# Reshaping a minibinder against a Ferrimonas DUF406 protein

How does a helical binder cover greasy side chains that sit right beside charged ones? The target, a DUF406 family protein from Ferrimonas, poses this problem: burying its nonpolar surface also risks stripping water from polar groups that then need partners.

Target sequence: MESKTQDLITECCGAYMDVGAVISEEDTVLSLPITAASEADARAEFEKLEAAAKARFADVQTDAQWQQETGTLQARLVFSCAAERLIFEMQLN

Starting binder, 86 residues: NIYDELRKLVKKLPDVRNREDLEEAFEEFIKILKKFMKEHKLSKKLRRYLKKFLRVFKRAKHNGDLSPDIIIELFKAFLEFIAKKN

The starting binder touches both the target's N-terminal stretch and its C-terminal helix. All structures and outcomes here are computed, and none has been tested experimentally. Each mutant is built on, and compared with, the working design, meaning the best so far. Substitutions always refer to binder residues.

## Lys52→Val, Leu54→Met

Lys52 lies against target Leu86 and pairs with Glu89, near the like-charged Arg85. Leu54 touches target Ile9 and Val19. With these substitutions, predicted association deteriorates sharply. Both new side chains keep the nonpolar contacts, but valine cannot form the salt bridge, a plausible cost.

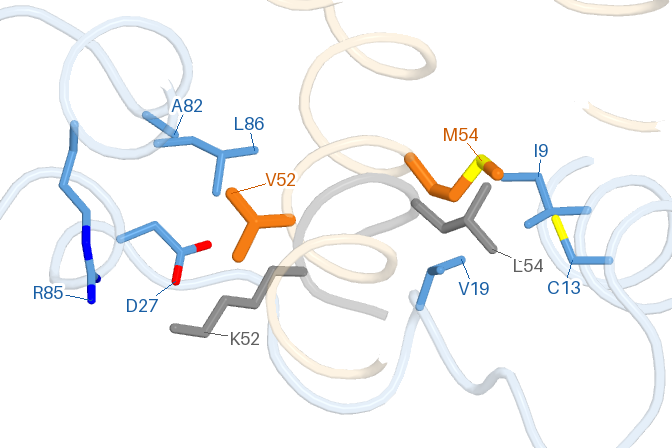
Leu54→Met and Lys52→Val near target Ile9, Val19 and Leu86, with old side chains gray, new ones orange and target residues blue. Dashes in these pictures mark polar contacts in a single prediction; only those that persist from model to model count as bonds in the text.

## Tyr49→Arg, Leu50→Met, Arg59→Leu

Tyr49 covers target Leu86 and Met90 and hydrogen-bonds to Glu89 and Asn93. Leu50 meets target Met17, and Arg59 meets Ile23. What this trio does to predicted binding is weaken it greatly. No reliable complex emerges; losing tyrosine's combination of ring and hydroxyl may contribute.

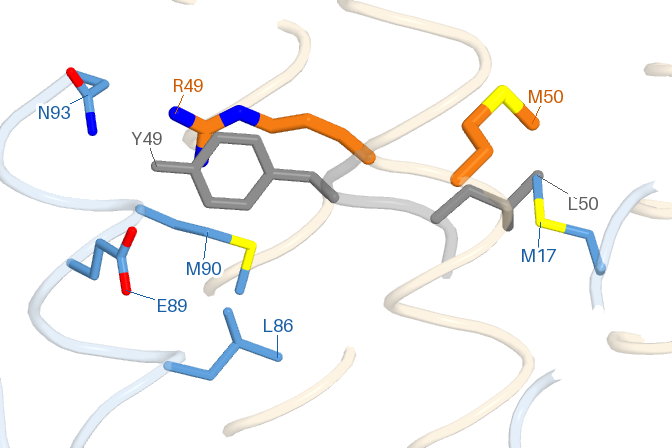
Tyr49→Arg and Leu50→Met, overlaid on the earlier pose, near target Met17, Leu86, Glu89 and Met90.

## Glu23→Asp, Glu73→Leu

Glu23 has no lasting target contact, while Glu73 pairs with target Arg56 and touches Ile87. Against the working design, this mutant is predicted to bind about equally, and it is not kept. Leu73 retains the Ile87 contact without the salt bridge, suggesting that this charge pair is dispensable.

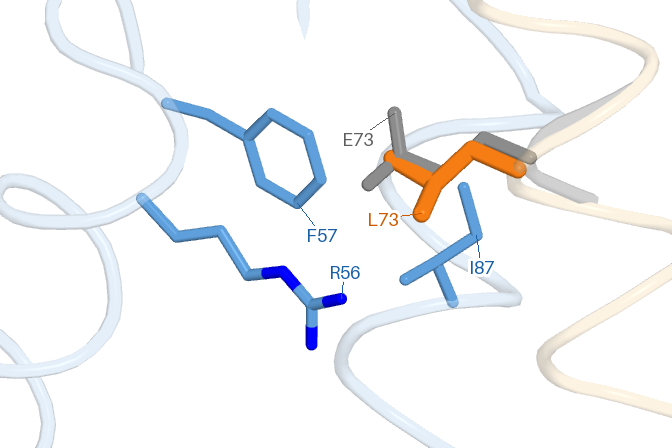
Glu73→Leu beside target Arg56, Phe57 and Ile87.

## Phe26→Met, Lys34→Arg, Phe53→Arg

Phe26 rests on target Thr5 and Leu8. Lys34 grazes target Glu11 and Cys12, and Phe53 grazes Leu86. With these changes, modelled association falls steeply, and the binder's placement becomes uncertain. Replacing Phe53 with a charged residue may disturb the binder's own packing.

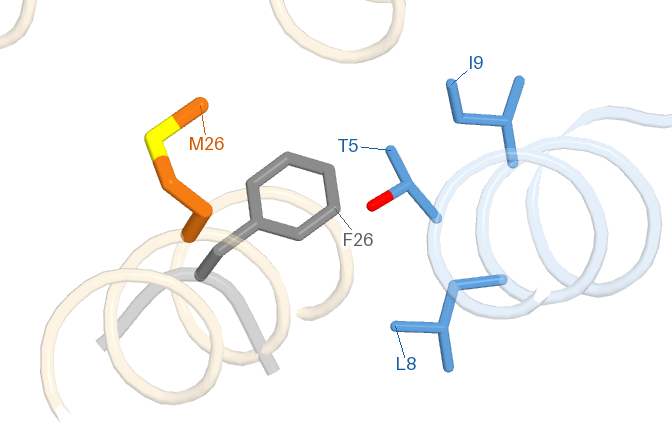
Phe26→Met, overlaid on the earlier pose, near target Thr5, Leu8 and Ile9.

## Lys58→Phe, Ile70→Ser

Lys58 hydrogen-bonds to target Gln6, and Ile70 sits against target Glu84 and Ile87. The computed effect of this pair is to weaken binding. Phe58 touches target Thr5 instead, and Ser70 makes no persistent contact. Either the lost hydrogen bond or the lost nonpolar bulk could be responsible.

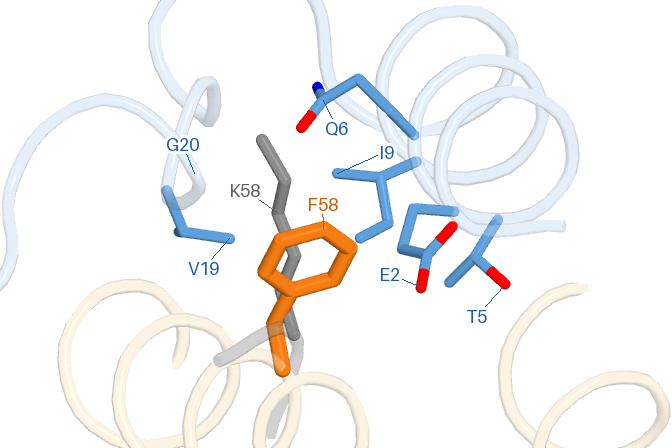
Lys58→Phe near target Thr5 and Gln6.

## Lys52→Trp, Phe53→Ile

Lys52 bridges to target Glu89, and both it and, faintly, Phe53 touch Leu86. This mutant is predicted to be a much poorer binder than the working design, with no dependable docking. Tryptophan removes the charge and adds bulk, though the smaller residue at 53 could also matter.

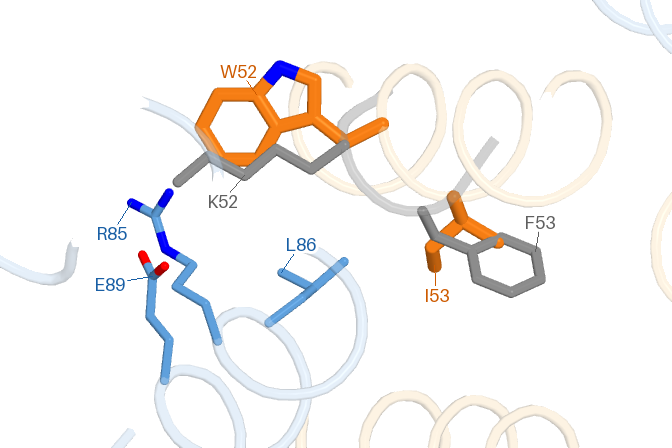
Lys52→Trp and Phe53→Ile, overlaid on the earlier pose, near target Arg85, Leu86 and Glu89.

## Arg47→Gly, Leu54→Gly

Arg47 lies along target Tyr16 and hydrogen-bonds to it, and Leu54 contacts target Ile9 and Val19. With glycine at both, predicted association drops severely. The complex is left unresolved. Glycine offers no side chain and tends to destabilize helices, so the binder's third helix may itself suffer.

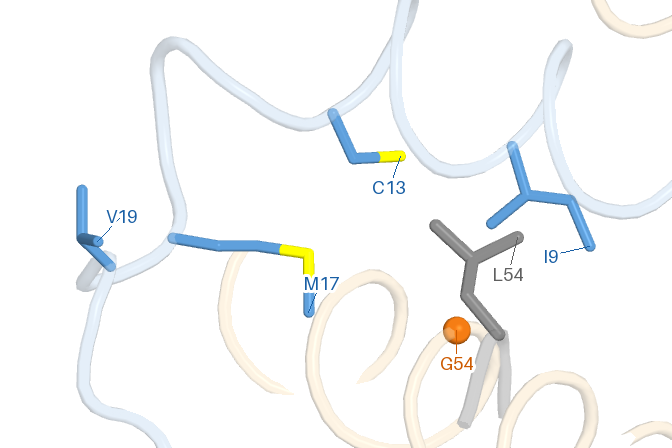
Leu54→Gly near target Ile9, Cys13, Met17 and Val19.

## Lys51→Asn, Ala77→Thr

Lys51 skims target Met17, Asp18 and Val19, while Ala77 touches target Ile87. What these substitutions do to modelled binding is leave it much as it is, so the working design stays. Asn51 hydrogen-bonds to the target's Tyr16 backbone, and Thr77 adds contacts with Met90 and Gln91. Binder Tyr49, however, loses packing against target Leu86 and Glu89, perhaps offsetting the gains.

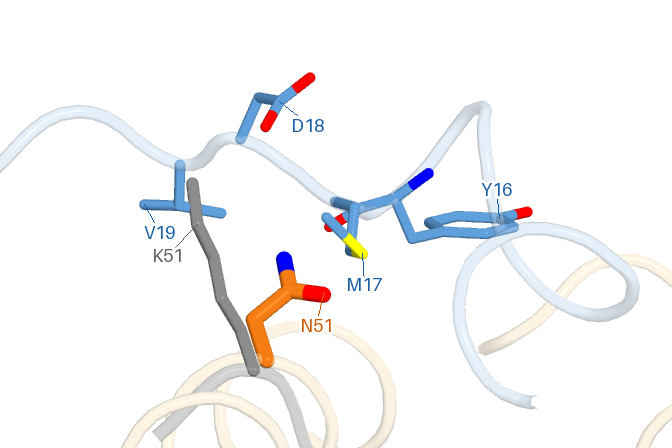
Lys51→Asn beside target Tyr16, Met17, Asp18 and Val19.

## Glu23→Arg, Phe81→His

Glu23 makes no regular contact with the target, whereas Phe81 covers target Met90 and Asn93. The mutant is expected to bind far less well than the working design, and it finds no convincing placement. Histidine's smaller, more polar ring may suit methionine poorly, although the charge reversal at 23 cannot be excluded.

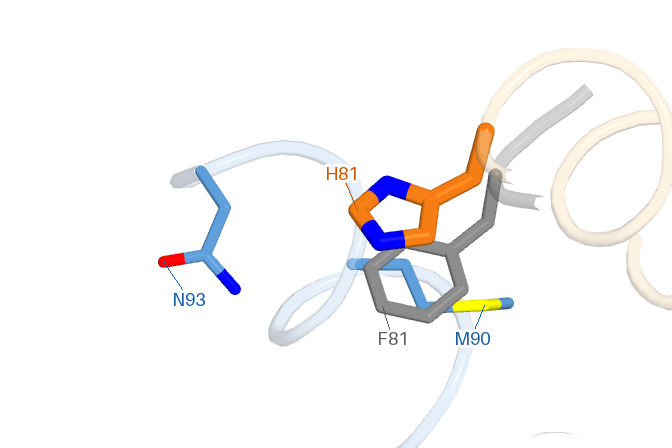
Phe81→His near target Met90 and Asn93.

## Phe26→Trp, Lys52→Arg, Ile70→Ala

Phe26 meets target Thr5 and Leu8, Lys52 pairs with Glu89, and Ile70 meets Glu84 and Ile87. With all three replaced, computed association deteriorates badly, leaving no trustworthy structure. Arginine preserves the charge at 52, so the cause may be its shape, a crowded Trp26 or an undersized Ala70.

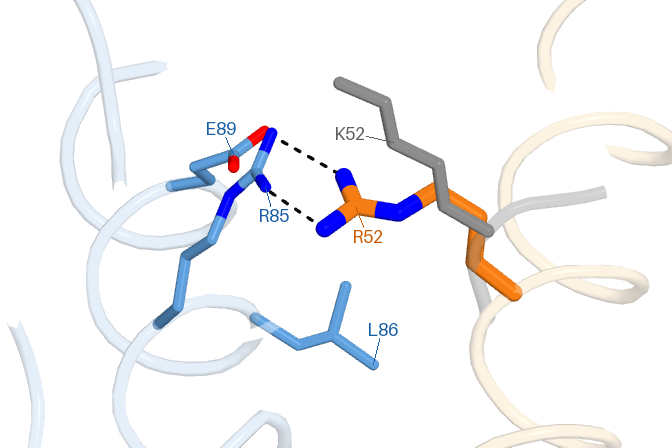
Lys52→Arg near target Arg85, Leu86 and Glu89.

## Leu74→Asp, Phe81→Ala

Leu74 nestles among target Ala83, Leu86 and Ile87, and Phe81 lies over Met90 and Asn93. The predicted effect is a large loss of binding, with no settled arrangement of the chains. Aspartate would put a charge against a nonpolar patch, while alanine would leave target Met90 less covered.

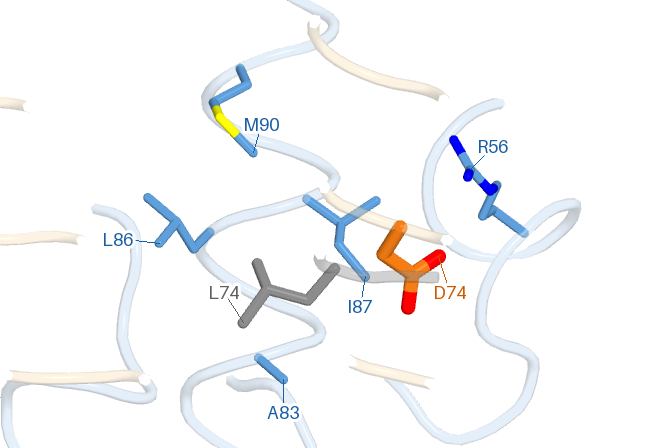
Leu74→Asp, overlaid on the earlier pose, near target Ala83, Leu86 and Ile87.

## Leu33→Ala, Met37→Lys, Tyr49→Ile

Leu33 touches target Cys12, Met37 touches Tyr16, and Tyr49 spans Leu86, Glu89, Met90 and Asn93. Against the working design, this combination is predicted to give a much weaker binder. Ala33 and Lys37 only brush the target. Ile49 keeps Met90 but cannot make tyrosine's hydrogen bonds, and binder Glu27 loses its salt bridge to target Lys4. The damage is probably spread across these sites.

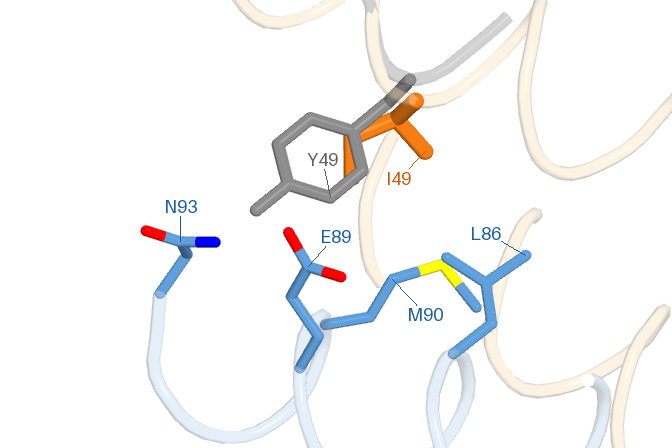
Tyr49→Ile near target Leu86, Glu89, Met90 and Asn93.

## Lys61→Arg, Glu73→Gln

Lys61 just reaches target Thr5, and Glu73 contacts target Arg56 and Ile87. With this pair, modelled association worsens greatly, and the docking is unreliable. The contacts do not explain this, since the Leu73 mutant lost the same salt bridge without evident cost.

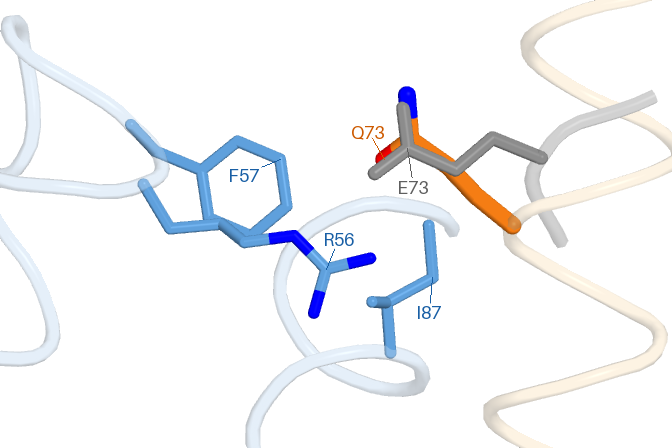
Glu73→Gln, overlaid on the earlier pose, near target Arg56, Phe57 and Ile87.

## Lys51→Ile, Lys52→Val, Phe81→Ile

Lys51 lightly touches target Met17 through Val19, Lys52 pairs with Glu89, and Phe81 covers Met90. What these substitutions do to computed binding is reduce it drastically. No credible complex forms. The mutant gives up a salt bridge and an aromatic ring, and its β-branched replacements may also strain the helices.

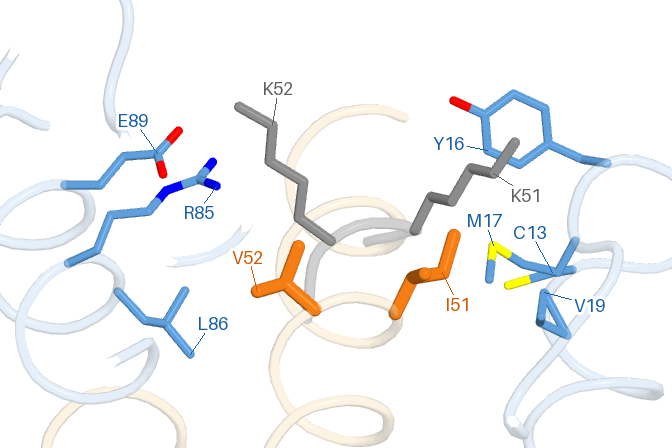
Lys51→Ile and Lys52→Val near target Met17, Val19, Leu86 and Glu89.

## Glu23→Asp, Glu73→Arg, Phe78→Trp

Glu23 holds no stable target contact, Glu73 pairs with target Arg56, and Phe78 touches Met90. The result is predicted to bind far worse than the working design, and its position is undetermined. Asp23 was tolerated earlier, so likelier causes are repulsion between binder Arg73 and target Arg56, or crowding by Trp78.

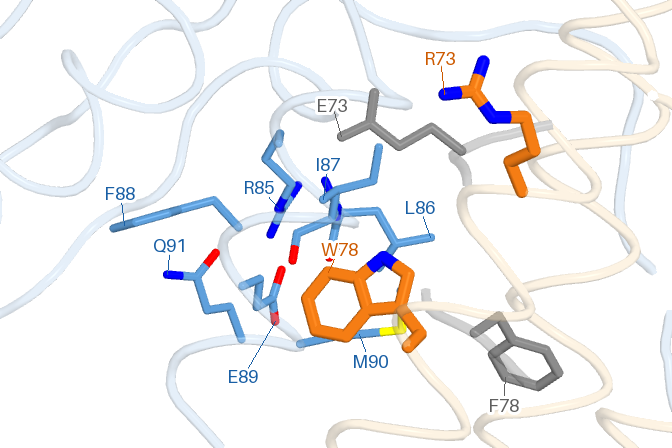
Glu73→Arg and Phe78→Trp, overlaid on the earlier pose, near target Leu86, Ile87 and Met90.

## Tyr49→Phe, Phe81→Met

Both original rings touch target Met90, and Tyr49 also hydrogen-bonds to target Glu89 and Asn93. With these replacements, predicted association declines steeply, and no clear binding mode remains. Both new residues are hydrophobic, which suggests that the hydroxyl at 49, the ring at 81, or both supply something more specific.

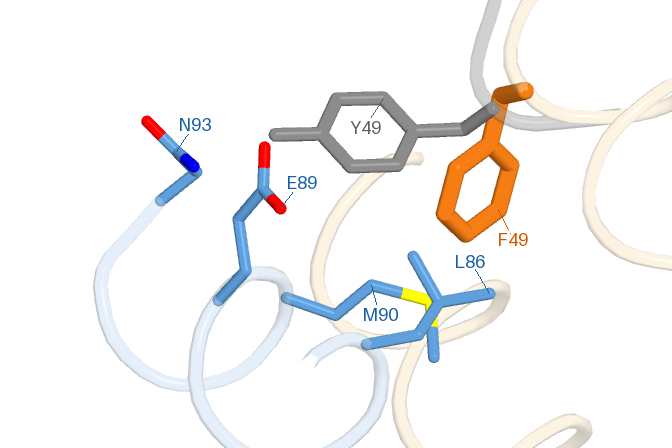
Tyr49→Phe, overlaid on the earlier pose, near target Leu86, Glu89, Met90 and Asn93.

## Ile70→Leu, Phe78→Leu

Ile70 contacts target Glu84 and Ile87, and Phe78 contacts Met90. What the two leucines do to predicted binding is strengthen it, and this mutant becomes the working design.

The binder shifts on the target. Leu70 now meets target Ala83 and Glu84, while Leu78 keeps Met90. Binder Lys45 gains a hydrogen bond to target Asn93, Lys84 gains one to the Met90 backbone, and Val56 reaches Leu86. Contacts with target Lys4, Thr5 and Cys12 are lost. The leucines may let the binder settle more closely on the C-terminal helix, though neither can be credited alone.

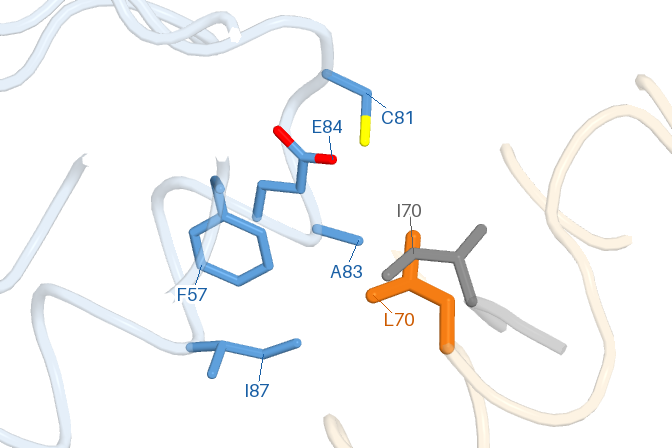
Ile70→Leu, with the old binder overlaid on the new pose, near target Ala83, Glu84 and Ile87.

## Asp65→Asn, Glu73→Asp, Lys85→Asn

Asp65 sits in a loop without a consistent target contact, Glu73 pairs with target Arg56, and Lys85 grazes target Asn93. Against the working design, this mutant is predicted to be a better binder, and all three substitutions are kept.

Asn65 remains unengaged, and the shorter Asp73 only skims target Arg56 and Ile87. Asn85 hydrogen-bonds to the backbone of target Asn93. That bond is a plausible source of the gain, but no mutant isolates it.

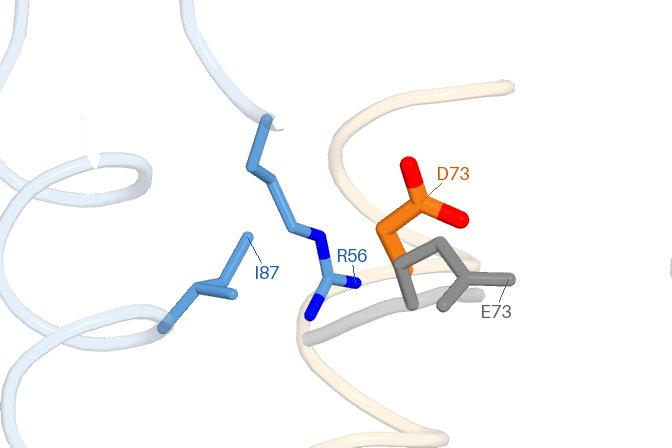
Glu73→Asp beside target Arg56 and Ile87.

## What the target wants from a binder

The best design carries Asp65→Asn, Ile70→Leu, Glu73→Asp, Phe78→Leu and Lys85→Asn, and is predicted to bind far better than the starting one.

Final binder: NIYDELRKLVKKLPDVRNREDLEEAFEEFIKILKKFMKEHKLSKKLRRYLKKFLRVFKRAKHNGNLSPDLIIDLFKALLEFIAKNN

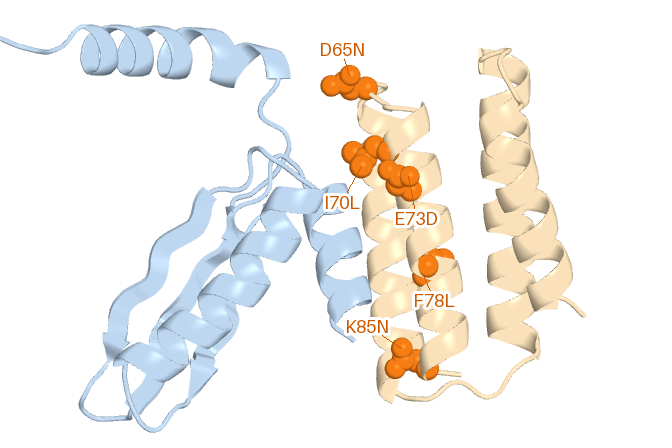
The final complex, with the target pale blue, the binder pale orange and side chains that differ from the start as orange spheres.

The predictions favor an interface centered on the target's C-terminal helix, whose Ala82, Ala83, Leu86, Ile87 and Met90 are covered by nonpolar binder residues: Val56, Leu70, Leu74, Ala77, Leu78 and Phe81. Medium-sized aliphatic side chains appear to suit positions 70 and 78, and an aromatic ring position 81.

Around that patch, they favor polar partners. Binder Tyr49 combines packing with hydrogen bonds to target Glu89 and Asn93, and Lys52 pairs with Glu89. Binder Lys45, Lys84 and Asn85 hydrogen-bond to the target's tail, while Arg55 and Arg59 pair with target Asp27. A salt bridge to target Arg56 appears optional.

The predictions disfavor replacing binder Tyr49, Lys52 or Phe81, shrinking position 70 to serine or alanine, placing a charge at 74, enlarging 78, and putting glycines in the third helix. Each of these was tried only alongside other substitutions, so the cautions remain inferences.